The target was an RnfH family protein from Pseudomonadota.

Target sequence: MGDALLLACCVMQSDYRLLHYDLDLVLPCTLESVLLALQSRGWIDSDQRYGYAVYGRRVKGADLLYPGDRLDCVLDLSSTPIERRRALALKRKNR

Starting minibinder sequence: MSAEELVKEFLLEELDILVKKNPKENPSGKPFKEALEIFLAYKLNMIYEEIEEMPLSKKEKKERKKEAKKALKKEAKKAVKDFIKLLKKKEKQ

Predicted starting complex, target first:
Amino acid sequence: MGDALLLACCVMQSDYRLLHYDLDLVLPCTLESVLLALQSRGWIDSDQRYGYAVYGRRVKGADLLYPGDRLDCVLDLSSTPIERRRALALKRKNR
Amino acid sequence: MSAEELVKEFLLEELDILVKKNPKENPSGKPFKEALEIFLAYKLNMIYEEIEEMPLSKKEKKERKKEAKKALKKEAKKAVKDFIKLLKKKEKQ
């Protein structure tokens, strides 16, 4: 069993406030493992769409998180006018 | 697509929402600044990913990313300044 270390997590709320958490985990571990830990503690809402980043660099489920990282959970504003314009541009390209 | 156009497409409406939907935070306070920094860093990396998909050389992609970062910082400062001015007008009424 490896040493448990703290992973700092910032979870953006629906009102765009940040809640800060420390997770005690065996690191490095995958983002997927971190998200399960956050969900099991009720610290992240599994019904909300989040983007995930470490110091602004986007991370995905299989990516590893290391000691000293801070995971930022950013609300995904997928229904924005910008996203709609991208979707329309894609439809025109495929016509 | 230019760096300025990418910033406008990915950021401006969402930045306005973020700034206005944080009603209990002082715009000059540390909690608001931290949320803004996290949001902007996330959005900048979305723009970087868009630039990486362009048919450009490695050198041209690096220059476009540098320009996008500059444009993002400029637009973010403007949005925050405009919001602070709006708050000050409401206080005087």
């Amino acid at each position: 069993m490896g040493d448990a270390l703290l992973l700092a997590c910032c979870v953006m709320q629906s009102d765009y406030r940040l809640l800060h958490y420390d997770l005690d985990l065996v690191l490095p571990c995958t983002l997927e493992s971190v998200l399960l830990a956050l969900q099991s503690r009720g610290w992240i809402d599994s019904d909300q769409r989040y983007g995930y980043a470490v110091y602004g660099r986007r991370v995905k489920g299989a990516d590893l998180l290391y000691p000293g990282d801070r995971l930022d959970c950013v609300l995904d504003l997928s229904s924005t006018p910008i996203e709609r314009r991208r979707a329309l541009a894609l439809k025109r390209k495929n016509r | 697509m230019s760096a300025e156009e990418l910033v406008k497409e990915f950021l401006l409406e969402e930045l306005d929402i973020l700034v206005k939907k944080n009603p209990k935070e002082n715009p000059s306070g540390k909690p608001f600044k931290e949320a803004l920094e996290i949001f902007l860093a996330y959005k900048l990396n979305m723009i970087y990913e868009e630039i990486e998909e362009m048919p450009l050389s490695k050198k041209e992609k690096k220059e476009r990313k540098k320009e996008a970062k500059k444009a993002l910082k400029k637009e973010a400062k403007k949005a925050v300044k405009d919001f602070i001015k709006l708050l000050k007008k409401k206080e005087k009424q």

Structures and binding changes alike came from a computational model of the interface, not from measurement.

The first mutant put prolines in place of the binder's Glu34 and Ile38, and predicted affinity went down. Both helix 2 residues had rested on target Leu18, with Glu34 also hydrogen-bonding to target His20 and forming a salt bridge with Arg70. The mutant could not be placed reliably, plausibly because proline disrupts a helix's backbone hydrogen bonds. The starting sequence remained the working design.

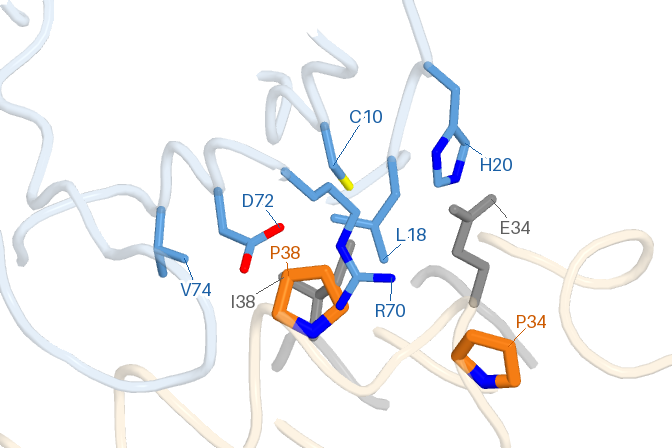
Prolines in place of Glu34 and Ile38 near target Leu18, His20, Arg70 and Asp72, with old side chains gray, new ones orange and target residues blue. Each close-up shows one of several predicted models, with close polar atoms joined by dashes; the text goes by what most predictions agree on, which may be fewer bonds.

With aspartate in place of Glu9 and isoleucine in place of Ala35, modelled engagement of the target waned. Glu9, in helix 1, had made no steady contact, whereas Ala35 had sat against target Leu18. A branched side chain may have crowded that spot, although no dependable structure emerged to show it.

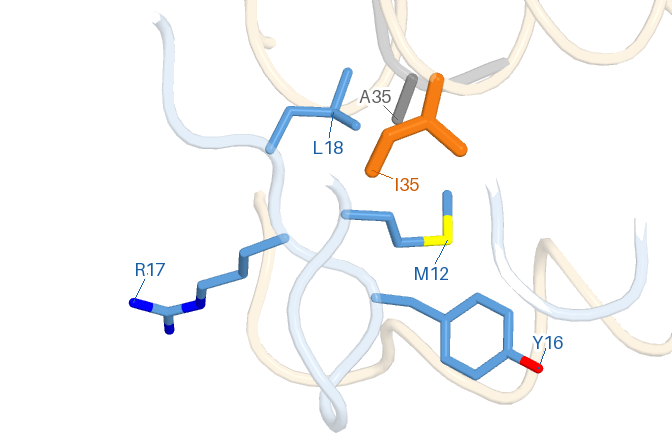
Isoleucine in place of Ala35, near target Met12, Tyr16 and Leu18.

Within the binder, tyrosine in place of Glu34 and glutamine in place of Met46 decreased computed affinity. Uncharged tyrosine could not keep the salt bridge to target Arg70, and glutamine was a more polar substitute for a methionine that had lain against target Arg58. Either could have mattered, as the new arrangement was uncertain.

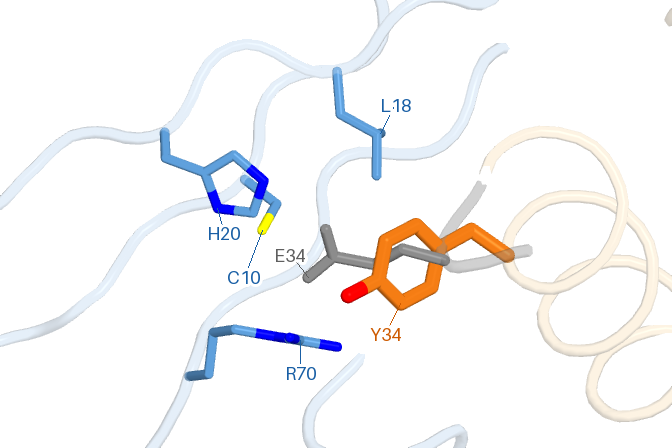
Tyrosine in place of Glu34, overlaid on the earlier pose near target Leu18, His20 and Arg70.

There was reason to expect weaker binding with phenylalanine in place of Glu9 and proline in place of the binder's Leu18. Only the leucine had held a steady contact, with target Tyr16. Proline probably both removed that packing and distorted helix 1, and the mutant found no clear position on the target.

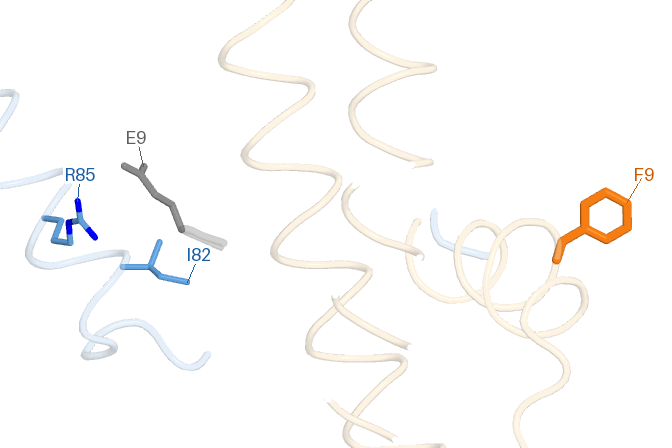
Phenylalanine in place of Glu9, overlaid on the earlier pose near target Ile82 and Arg85.

For the mutant with aspartate in place of Glu14 and serine in place of Asn45, predicted affinity went up. Asp14 kept the contact with target Leu77, while the hydrogen bond from position 45 moved from the backbone of target Gly56 to that of Arg58. The binder shifted, suggesting that the shorter side chains together allowed a better seating. This mutant became the working design.

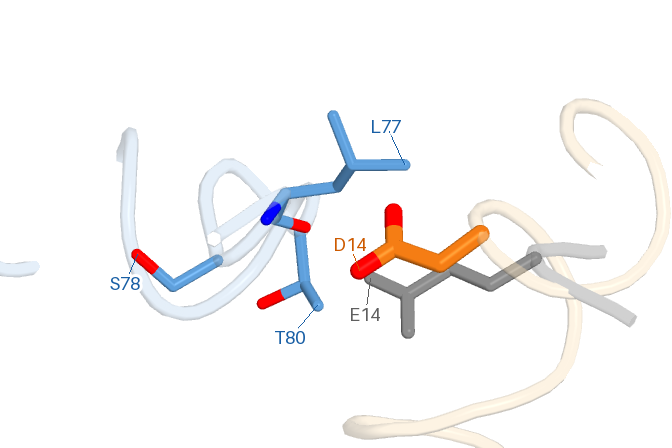
Aspartate in place of Glu14, near target Leu77, Ser78 and Thr80.

With tyrosine in place of Phe10 and aspartate in place of the binder's Leu18, predicted engagement waned. Phe10 had lacked a steady partner, but the leucine had covered target Tyr16, a job poorly suited to a short, charged side chain. That explanation remained an inference, since the mutant's placement was unresolved.

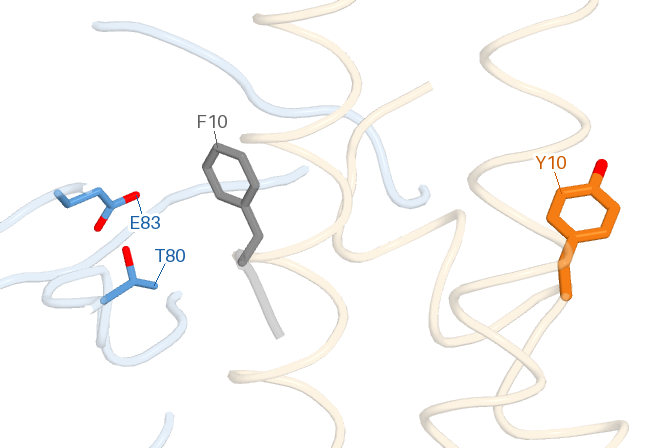
Tyrosine in place of Phe10, overlaid on the earlier pose near target Thr80 and Glu83.

Putting arginine in place of Glu9 and aspartate in place of Glu34 did not appreciably alter computed affinity. Arg9 found no lasting partner, and the shorter Asp34 only grazed target Leu18. However, the binder shifted and its Ile38 gained packing against target Met12 and Val74, which may have compensated. Neither mutation was kept.

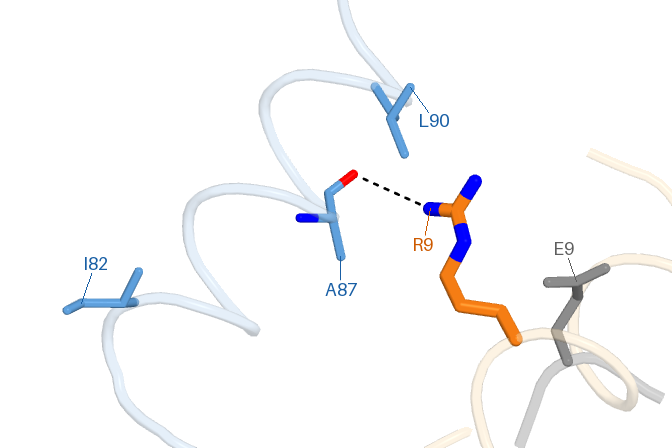
Arginine in place of Glu9, with target Ile82, Ala87 and Leu90.

Phenylalanine in place of the binder's Leu18 was expected to make binding stronger. Leucine had reached target Tyr16, whereas phenylalanine lay against both Tyr16 and Met12. A broad aromatic ring apparently covered this nonpolar patch more fully. As the only mutation, it could be credited with the gain, and it joined the working design.

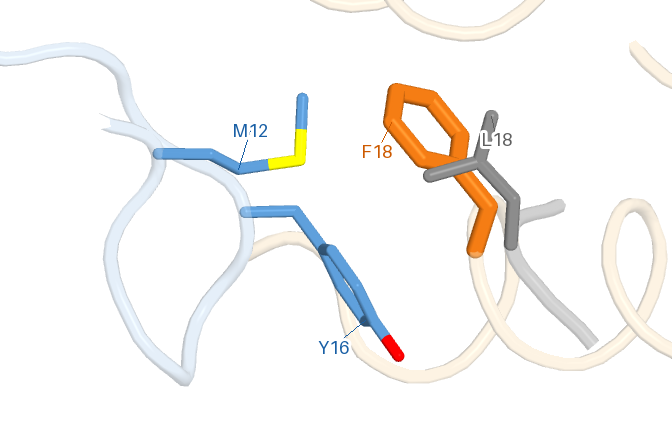
Phenylalanine in place of binder Leu18, beside target Met12 and Tyr16.

With histidine in place of Phe39 and aspartate in place of Glu49, predicted affinity went down. Phe39 had pressed against target Leu77, but the more polar histidine merely brushed Met12, Val74 and Leu75. Farther along helix 2, Asp49 kept the salt bridge to target Arg58 but lost the packing there and a second bridge to Arg86, perhaps for lack of reach.

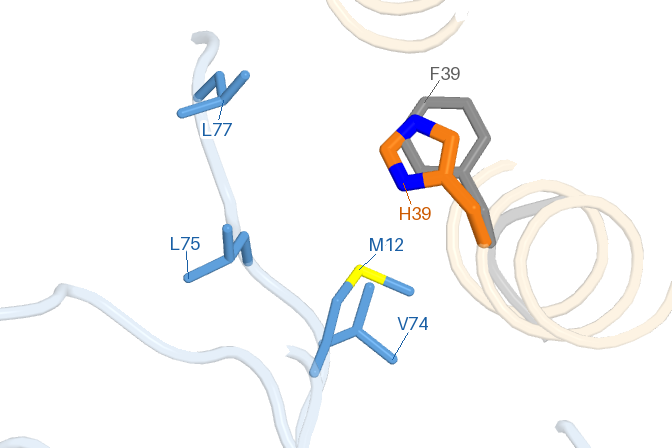
Histidine in place of Phe39, near target Met12, Val74, Leu75 and Leu77.

With leucine in place of Phe39 and aspartate in place of Glu50, modelled engagement persisted essentially unchanged. Leu39 gave up target Leu77 for light contact with Val74 and Leu75, while the salt bridge from position 50 moved from target Arg86 to Arg85. One arginine seemingly stood in for another, and the working design stayed as it was.

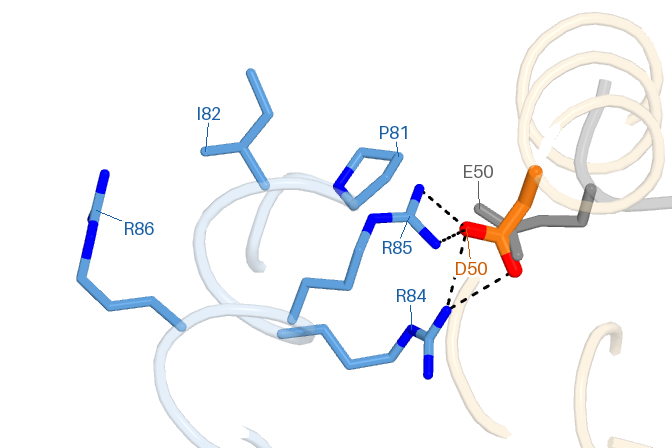
Aspartate in place of Glu50, near target Arg84, Arg85 and Arg86.

Within the binder, serine in place of Phe18 sharply decreased predicted affinity. The ring had spanned target Met12 and Tyr16, and without it no convincing complex emerged. Serine is small and polar, so this single mutation suggested that nonpolar bulk here anchored helix 1.

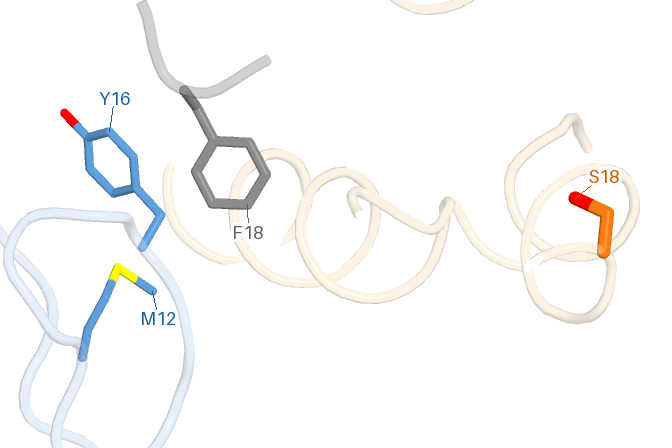
Serine in place of Phe18, overlaid on the earlier pose beside target Met12 and Tyr16.

Glutamate in place of Ile17 and leucine in place of Phe39 gave reason to expect much stronger binding. Ile17 had touched target Leu77, while the longer glutamate reached both Leu77 and Tyr16, presumably through its nonpolar stem. Leu39 again made only glancing contacts. Elsewhere, the binder's Glu13 gained packing against target Leu77, and Asp14 hydrogen-bonded to that residue's backbone, despite nearing the like charge of target Asp76. Leu39 had brought no gain in its earlier pairing, which pointed toward Glu17, but neither was tested alone. Both entered the working design.

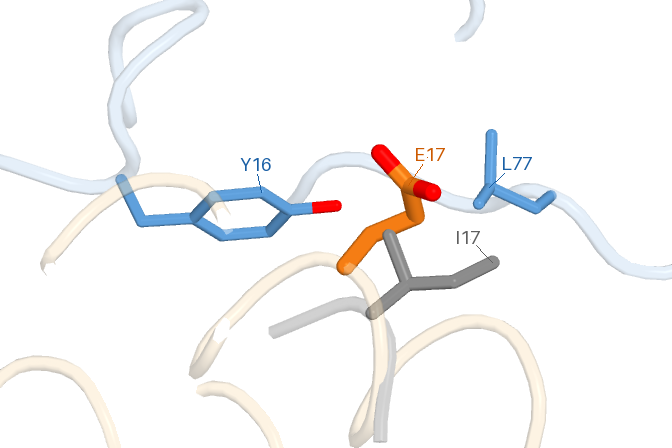
Glutamate in place of Ile17, beside target Tyr16 and Leu77.

With histidine in place of Lys21 and tyrosine in place of Met46, predicted affinity fell steeply. His21 retained target Tyr16 and added Asp15, but Tyr46 kept only Arg58 of methionine's target partners, losing Asp76. New polar contacts formed elsewhere, yet Glu13 lost its packing against target Leu77 and Asp14 its hydrogen bond there, losses that may have outweighed the gains.

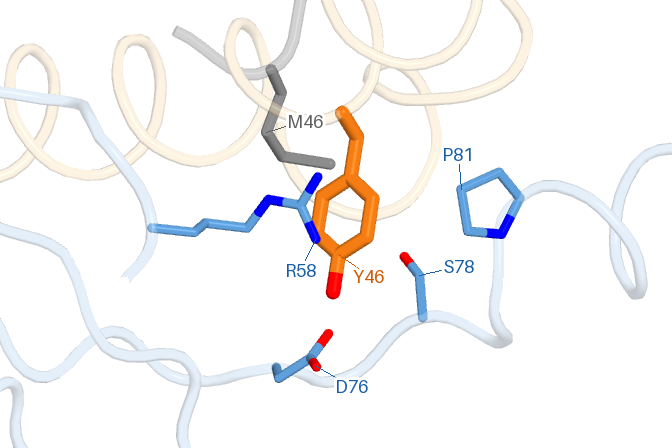
Tyrosine in place of Met46, near target Arg58, Asp76 and Ser78.

With arginine in place of Glu13 and glutamate in place of Asp14, computed engagement waned greatly. Both positions still touched target Leu77. Glu14 remained near the like charge of target Asp76, now lying against it, and added a hydrogen bond to the backbone of Ser78. Greater repulsion was possible, but the contacts did not explain so large a loss.

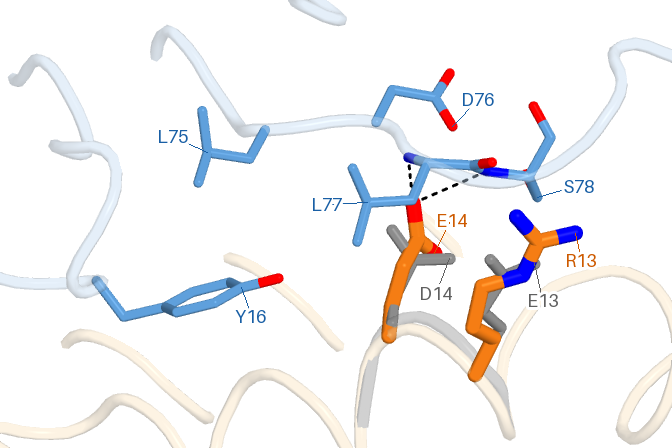
Arginine in place of Glu13 and glutamate in place of Asp14, near target Asp76, Leu77 and Ser78.

Serine in place of Glu34 and valine in place of Ala35 greatly decreased the binder's predicted affinity. Both original residues had met target Leu18, and Glu34 had paired with target Arg70. No trustworthy placement was found, but serine could not supply that charge, and valine, like isoleucine before it, may have been too bulky.

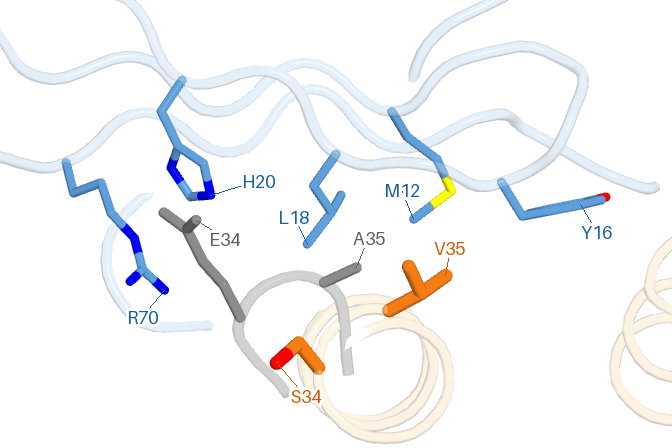
Serine in place of Glu34 and valine in place of Ala35, near target Leu18, His20 and Arg70.

Leucine in place of Phe10 and threonine in place of Glu50 were expected to make binding neither stronger nor weaker. Position 10 only skimmed target Ser78 either way, and Thr50 lost the salt bridge to target Arg84. Such pairs often contribute little when exposed to water, which may have applied here. The mutations were not carried forward.

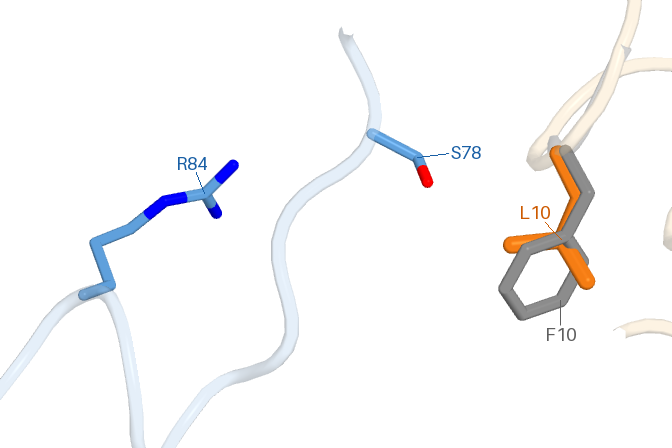
Leucine in place of Phe10, near target Ser78 and Arg84.

With tryptophan in place of Glu9 and glutamine in place of Glu25, predicted affinity stayed about the same. Salt bridges to target Arg84 and Arg17, respectively, gave way to simple packing against the same residues. Either the bridges mattered little or the packing made up for them, and the working design was unchanged.

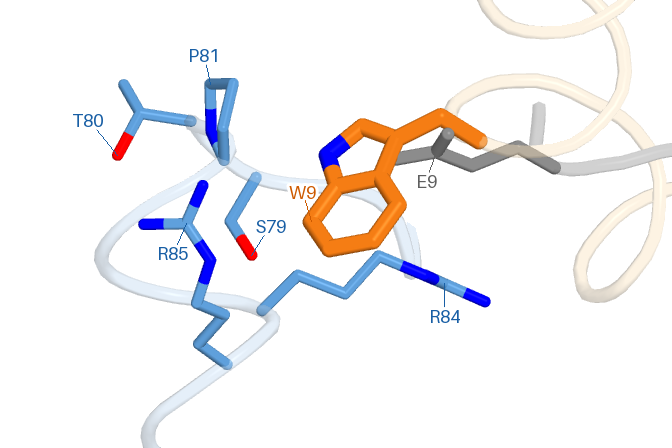
Tryptophan in place of Glu9, near target Pro81, Arg84 and Arg85.

With glutamines in place of both Glu17 and Phe18, modelled engagement waned sharply. These helix 1 neighbors had both lain against target Tyr16, with Glu17 also reaching Leu77. The mutant settled into no reliable arrangement. Losing the aromatic ring to a polar side chain was a likely cause, given the earlier serine result, although the mutation at position 17 could have contributed.

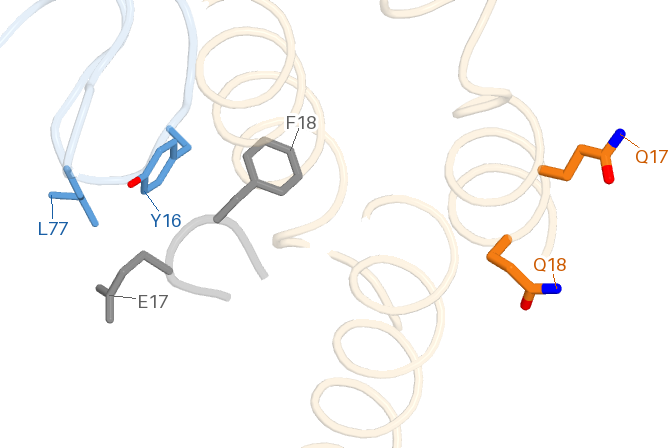
Glutamines in place of Glu17 and Phe18, overlaid on the earlier pose beside target Tyr16 and Leu77.

On its own, glutamine in place of Glu25 did not appreciably alter the binder's computed affinity. This loop residue traded its salt bridge to target Arg17 for a faint contact, suggesting that its charge was dispensable. The mutation was not kept.

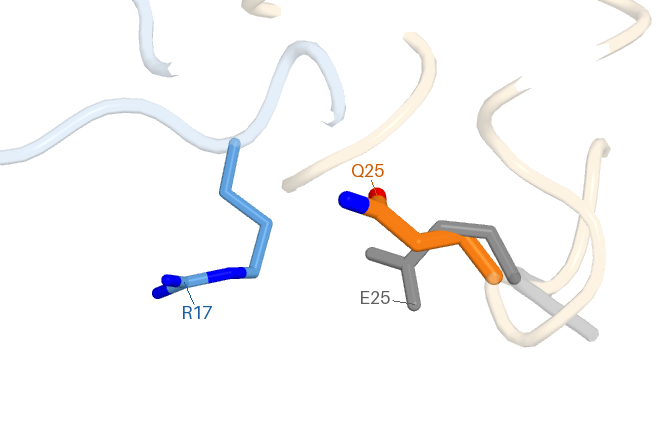
Glutamine in place of Glu25, beside target Arg17.

The best design overall carried Asp14, Glu17, Phe18, Leu39 and Ser45. It was predicted to bind far better than the starting minibinder, and its interface was modelled with confidence.

Final minibinder sequence: MSAEELVKEFLLEDLDEFVKKNPKENPSGKPFKEALEILLAYKLSMIYEEIEEMPLSKKEKKERKKEAKKALKKEAKKAVKDFIKLLKKKEKQ

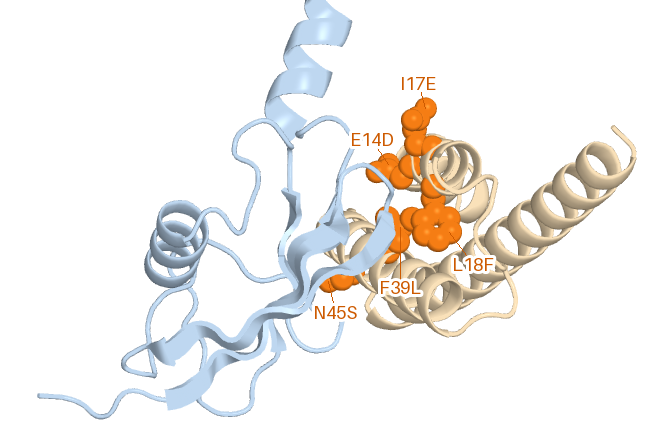
The whole final complex, with the target pale blue, the binder pale orange and the side chains that differ from the start as orange spheres.

The predictions favored a binder whose first helix covered target Tyr16 and Leu77. The clearest preference was for a large nonpolar side chain at binder position 18, with phenylalanine the best of those tried. Nearby, the binder's Glu13, Asp14 and Glu17 were favored as a group around target Leu77, although none was tested alone.

On helix 2, the predictions favored an acidic residue at 34, a small one at 35 and isoleucine at 38, all facing target Leu18, along with Ser45, Met46 and Glu49 around target Arg58. These preferences all came from paired mutations. The binder's Tyr42 made extensive contacts but was never varied, while positions 9, 25 and 50 seemed tolerant of change. The predictions argued against polar residues at binder position 18 and, less directly, against prolines in the interface helices, branched side chains at 35, and glutamine or tyrosine at 46.